# A nanobody against pantoate–β-alanine ligase

The nanobody covers a surface built mainly from β-strands on pantoate–β-alanine ligase (AMP-forming) from Gammaproteobacteria. Nonpolar side chains lie among charged and polar ones, with a loop and a helix alongside. Nothing here has been assayed: the structures and all effects on binding are a model's predictions.

Target sequence: MNNRTAEQRKIAPGLYKVLSSIADKLQAGERDLDEIIAIAGQELNEKGFRADDIQIRDADTLLEVSENSKRAVILVAAWLGDARLIDNKMVELA

Starting nanobody: EVQLVESGGGVVQPGGSLRLSCAASGFTISDNILYWYRQAAGIERELIASISSYGSTEYVDSVKGRFTISRDNSENTMYLQMNSLRAEDTGLYYCATMDRGRSRFVPVWGQGTLVTVSS

Structure prediction before any mutation:
């Protein structure tokens, strides 16, 4: 049990780094969500995860981002071995 | 049936503390991202805090250092500890999750609990 938790803690920052990369692109004005997600999936695989689902949603409604959206949440589900990890990052949209 | 029920709201003086609870039923929270939102009168509902399936947290700037989101998977419950409360914290507080039933995230909302900060 403790070894799995310690391993998750070592790799969990990698998940957060991918979330931050997506957030940086969105803050920079990139809006090709399919392309951003595809790159992020590749980055997750390179960091030892198996990407399950990546979504970018309106932070206040949890629905699709629109031109009126002010903030987004980036949602990632990925596998680390048998463990499924789900995390998010909030980001302000310009 | 998936449900979230908030509790712990009330009236408190500025500088005071409250602890909100969000009890989940119909699913186990262990594999879910959990959120707290608030809505002041006349303002759109805003996301204020989140906690990942493995305990990583995020906060908006207006609550950082004062609010702490936490989860207790054994009680199937999420919490929001609110310290150093201000009048601007007054509002209806909702918990939410993204249910990962089949293959897509689907939002689930609680009914809300009222927090009033007044002297």
């Amino acid at each position: 049990m403790n070894n799995r938790t310690a391993e998750q803690r070592k790799i969990a920052p990698g998940l957060y780094k991918v979330l931050s990369s997506i957030a940086d692109k969105l803050q920079a004005g990139e809006r090709d969500l399919d392309e951003i997600i595809a790159i992020a999936g590749q980055e997750l695989n390179e960091k030892g995860f198996r990407a399950d689902d990546i979504q970018i949603r309106d932070a206040d409604t949890l629905l699709e981002v629109s031109e009126n959206s002010k903030r987004a949440v980036i949602l990632v589900a990925a596998w680390l071995g048998d463990a499924r990890l789900i995390d998010n990052k909030m980001v302000e949209l310009a | 049936e998936v449900q979230l029920v908030e509790s712990g709201g009330g009236v408190v003086q500025p500088g005071g503390s409250l602890r909100l609870s969000c009890a989940a039923s119909g699913f186990t929270i262990s594999d879910n991202i959990l959120y707290w939102y608030r809505q002041a009168a006349g303002i759109e509902r805003e996301l204020i805090a989140s906690i990942s399936s493995y305990g990583s947290t995020e906060y908006v700037d207006s609550v950082k250092g004062r609010f702490t989101i936490s989860r207790d998977n054994s009680e199937n419950t999420m919490y929001l500890q609110m310290n150093s409360l201000r009048a601007e914290d007054t509002g209806l507080y909702y918990c939410a999750t993204m249910d990962r039933g089949r293959s897509r995230f689907v939002p689930v909302w609680g009914q809300g609990t009222l927090v009033t900060v007044s002297s």

Residues are numbered sequentially along each chain, without an antibody numbering scheme. Initially, the binder's CDR3 lies over target D53, Q55, L75 and A77, its CDR2 follows target I86 to M90, and its CDR1 and framework meet the target loop around L62. Each candidate is made from the incumbent, the best design so far, and compared with it. Changed positions always belong to the binder.

## 1. Position 98

With M to S at position 98, in CDR3, predicted affinity decreases. Methionine rests against target R57, L62 and L75, whereas serine only grazes the two leucines. The shorter, polar side chain probably leaves this patch poorly covered. The starting design remains the incumbent.

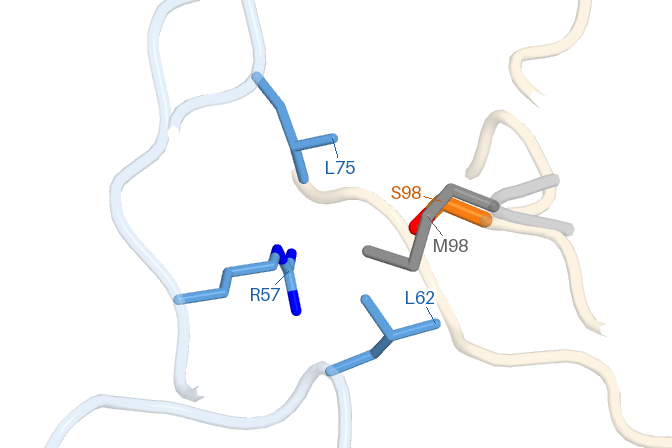
M to S at position 98, with the old side chain gray, the new one orange, and target R57, L62 and L75 blue. Throughout, dashed lines are the polar contacts of just the one model drawn; a bond that most other predictions lack is treated as absent in the text.

## 2. Positions 54, 56 and 58

This candidate combines Y to Q at position 54, S to G at position 56 and E to R at position 58, and is less likely to bind, by the model. In the incumbent's CDR2, Y54 contacts target A12, L15 and L85 and hydrogen-bonds to D87. Binder S56 brushes that aspartate, and binder E58 forms a salt bridge with target K89. The candidate cannot be placed reliably, so its contacts are unknown and no single change can be blamed.

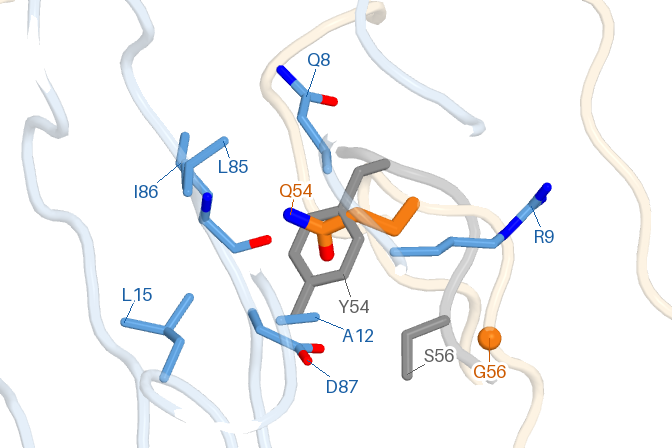
Y to Q at position 54 and S to G at position 56, near target A12, L15, L85 and D87.

## 3. Position 105

Changing F to W at position 105 is predicted to be advantageous. Both rings lie against target D53, Q55, L75, A77 and I86, but tryptophan adds a hydrogen bond to D53. Its broad face and ring NH plausibly suit a nonpolar patch with an acidic rim. Elsewhere, binder Y35 gains a hydrogen bond to target N88. The change is carried forward.

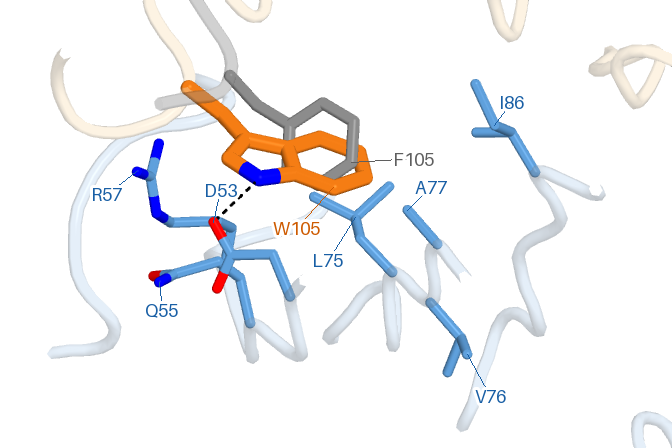
F to W at position 105, among target D53, Q55, L75, A77 and I86.

## 4. Position 53

After S to M at position 53, the modelled interaction gets weaker. This CDR2 serine makes two hydrogen bonds to the backbone of target I86, one from its own backbone. Methionine still touches I86 but makes neither bond, suggesting that its bulk disturbs the close pairing of the chains. Serine stays.

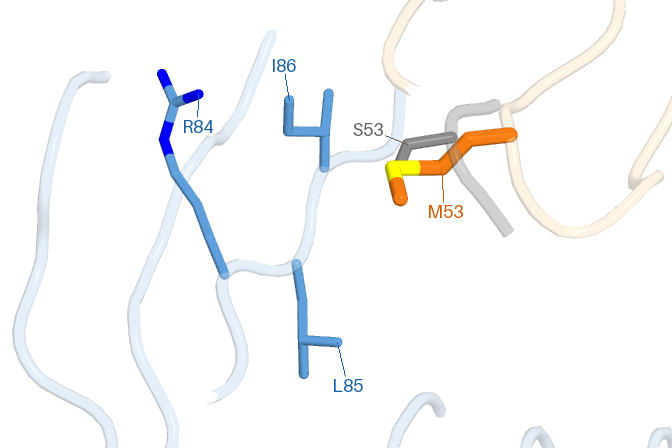
S to M at position 53, beside target R84, L85 and I86.

## 5. Positions 58, 98 and 100

Together, E to Y at position 58, M to D at position 98 and R to L at position 100 are predicted to be damaging. Binder Y58 keeps contact with target M90 but lacks glutamate's hydrogen bond to it, and binder D98 hardly reaches target L75. Binder L100 meets target D53, L75 and A77, giving up arginine's salt bridge with D52. The whole nanobody also shifts, so the cost cannot be divided among the changes. None is kept.

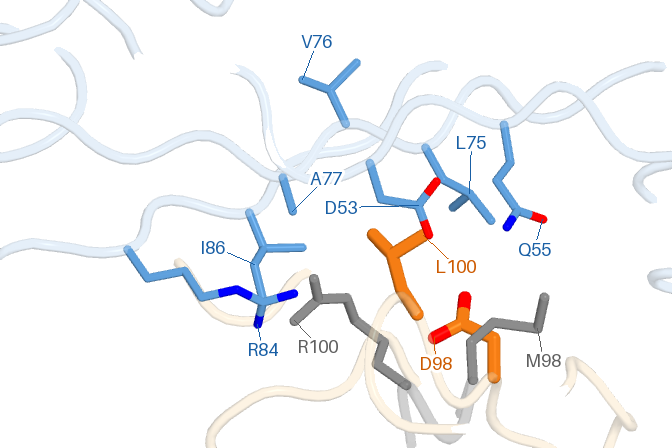
R to L at position 100 and M to D at position 98, with target D53, L75, A77 and R84.

## 6. Position 105

The candidate with W to Y at position 105 is predicted to bind worse. Tyrosine gains a hydrogen bond to target R84 but loses the one to D53, along with contacts to L75, A77 and I86. The new bond apparently does not repay these losses, and tryptophan stays.

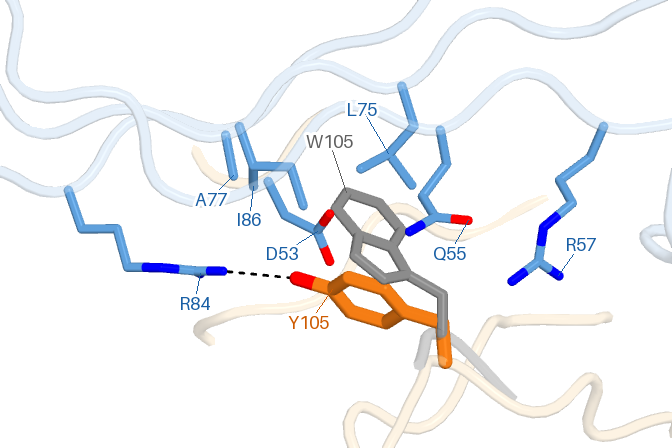
W to Y at position 105, with target D53, L75, A77, R84 and I86.

## 7. Position 35

With Y to F at position 35, in CDR1, predicted affinity increases. The ring stays against target L62, while removing the hydroxyl ends the hydrogen bond to N88. That bond may not have covered the cost of taking a polar group out of water. Binder M98 also regains target L75, binder W105 reaches target V76, and binder E58 forms a salt bridge with target K89. The incumbent now carries F35 and W105.

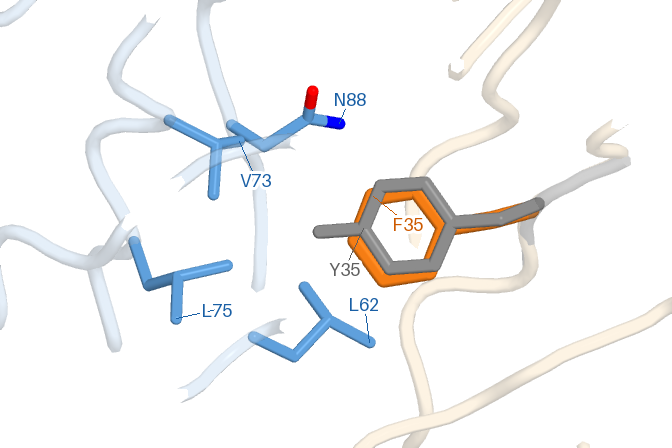
Y to F at position 35, near target L62, V73, L75 and N88.

## 8. Position 98

On its own, M to D at position 98 makes the modelled interaction much weaker. Aspartate forms a salt bridge with target R57 but gives up methionine's contacts with L62 and L75. As with serine, the likely problem is lost nonpolar cover, perhaps compounded by a charge beside leucines. Methionine is retained.

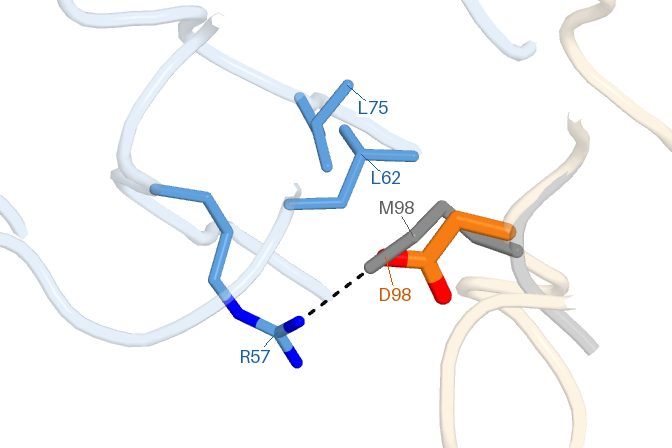
M to D at position 98, facing target R57, L62 and L75.

## 9. Position 104

The change R to K at position 104 is predicted to be tolerated, with little difference either way. Arginine sits near the similarly charged target R84, while lysine makes no lasting contact. Removing this possible repulsion brings no evident benefit, and the incumbent keeps R104.

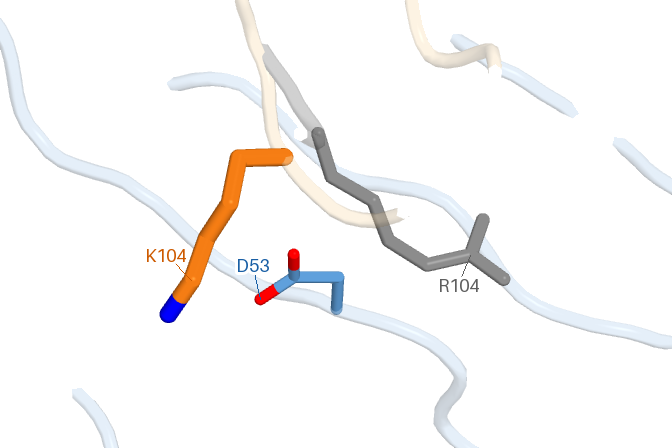
R to K at position 104, with target D53.

## 10. Position 105

On changing W to F at position 105, predicted affinity decreases sharply. Phenylalanine touches the same target residues and bonds to D53 through its backbone, but the backbone hydrogen bond to target R57 disappears. The smaller ring and missing NH may matter, although the contacts do not fully explain so large a loss.

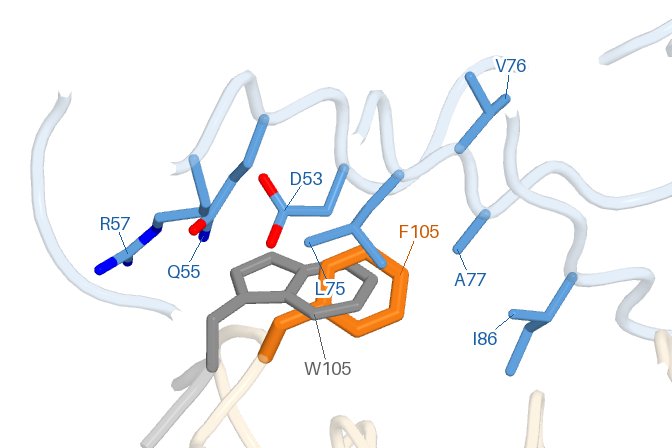
W to F at position 105, among target D53, Q55, R57, L75 and I86.

## 11. Positions 32, 57 and 105

A candidate carrying N to M at position 32, T to Y at position 57 and W to Y at position 105 is predicted to bind far worse. Binder M32, like asparagine, only skims target I86, and binder Y57 gains contact with target Q8. Binder Y105 again bonds to target R84, while losing Q55, L75, V76 and A77. Candidate 6 makes this tyrosine a likely contributor, but the other changes are not tested separately.

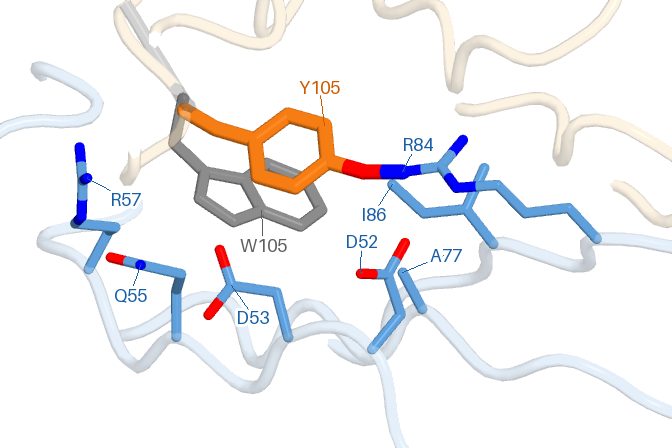
W to Y at position 105, near target D53, Q55, A77, R84 and I86.

## 12. Position 33

Predicted affinity is about unchanged by I to L at position 33. Leucine preserves the contacts with target D87 and N88 and loses the one with I86. Either branched nonpolar shape seems adequate here, and the incumbent retains isoleucine.

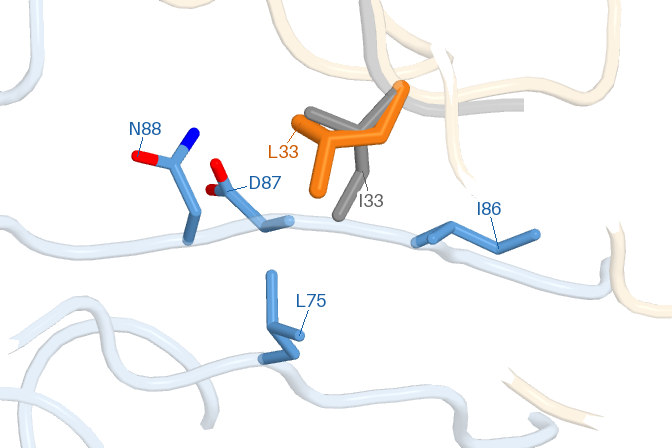
I to L at position 33, beside target I86, D87 and N88.

## 13. Position 105

Changing W to A at position 105 is predicted to be severely damaging. Alanine offers only a backbone hydrogen bond to target Q55, and all of the ring's packing disappears. Binder I33 and S50 lose contacts too, suggesting that tryptophan helps seat the neighbouring loops. It stays in place.

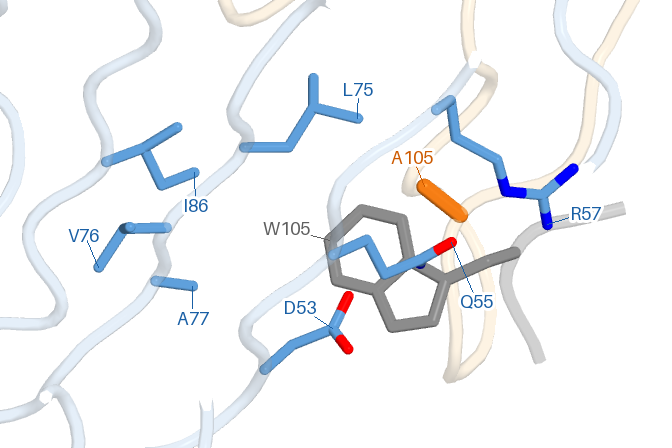
W to A at position 105, among target D53, Q55, L75, A77 and I86.

## 14. Position 54

With Y to W at position 54, the nanobody is less likely to bind, by the model. Tryptophan keeps the contacts with target A12, L15, L85 and D87 but lacks tyrosine's hydrogen bond to D87. A polar partner for this aspartate appears more useful than a larger ring, and the change is dropped.

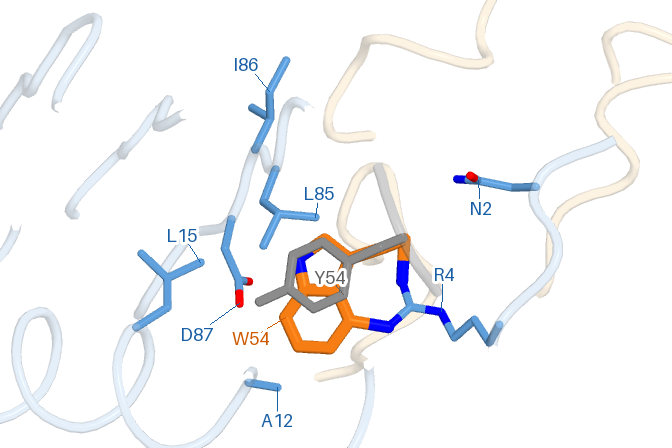
Y to W at position 54, near target A12, L15, L85 and D87.

## 15. Positions 54, 58 and 103

With Y to R at position 54, E to Y at position 58 and S to G at position 103, the modelled interaction gets stronger. Binder R54 trades tyrosine's hydrogen bond to target D87 for a salt bridge, and lies against target Y16 instead of A12, L15 and L85. Binder Y58 gives up the salt bridge with target K89, spreads over R71, M90 and E92, and hydrogen-bonds to E92. Neither residue at position 103 makes a lasting contact.

The nanobody shifts, bringing its D31 to target I86 and N88, and its I33 to target V73. The new pairings with acidic side chains plausibly help, but credit belongs to the combination, and all three changes are carried forward.

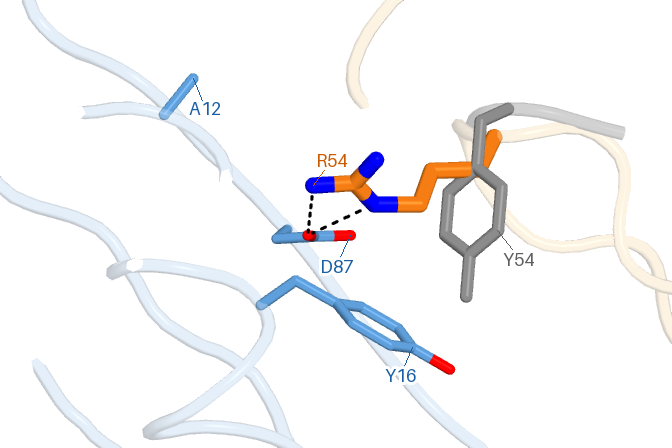
Y to R at position 54, with the old binder laid onto the new pose near target A12, Y16 and D87.

## 16. Positions 33, 50 and 53

Combining I to L at position 33, S to G at position 50 and S to D at position 53 greatly decreases predicted affinity. Binder L33 and G50 both lose contact with target M90. Binder D53 forfeits serine's hydrogen bonds, now made to target N88, and approaches the negative charge of target D87. Repulsion and lost packing may both contribute; leucine's earlier tolerance applies to a different pose.

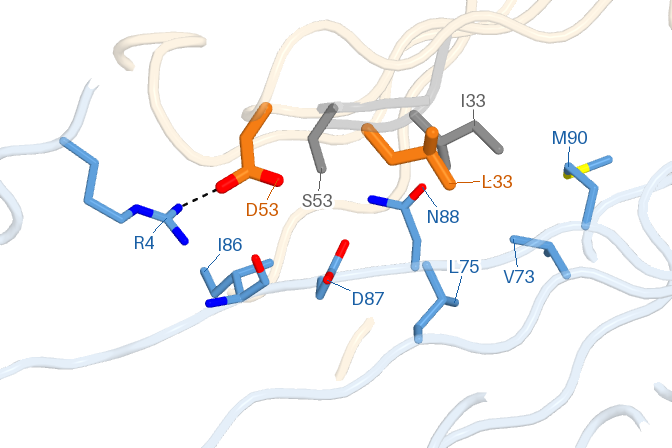
I to L at position 33 and S to D at position 53, with target V73, D87, N88 and M90.

## What the target wants from a binder

Candidate 15 is the best design overall, differing from the start by F35, R54, Y58, G103 and W105. It is predicted to bind far better than the starting nanobody, and its interface is modelled with confidence.

Final sequence: EVQLVESGGGVVQPGGSLRLSCAASGFTISDNILFWYRQAAGIERELIASISSRGSTYYVDSVKGRFTISRDNSENTMYLQMNSLRAEDTGLYYCATMDRGRGRWVPVWGQGTLVTVSS

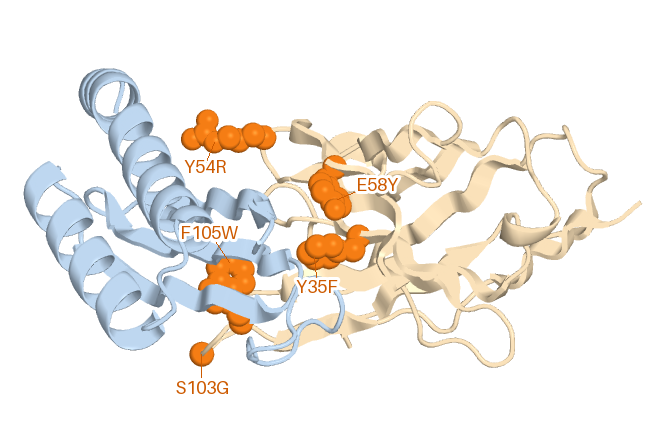
The final complex, with the target pale blue, the binder pale orange and side chains that differ from the start as orange spheres.

The predictions favor nonpolar cover over target L62, V73, L75 and I86. In the binder, this means tryptophan at position 105 rather than phenylalanine, tyrosine or alanine; methionine at 98 rather than serine or aspartate; and phenylalanine at 35 rather than tyrosine. Binder I33 adds packing, while framework Y37, L47 and W109 hold the target loop, though these three are never varied.

Around this core, the predictions favor matched polar partners: a small hydrogen-bonding serine at position 53, and a side chain at 54 that can bond to target D87. Arginine at 54 and tyrosine at 58 are supported only as a set with G103. Binder R100 pairs with target D52 and D53, and position 104 accepts arginine or lysine.

The predictions argue against bulk at position 53, probably against negative charge beside target D87, and against trading broad nonpolar contact at 98 or 105 for a single salt bridge or hydrogen bond.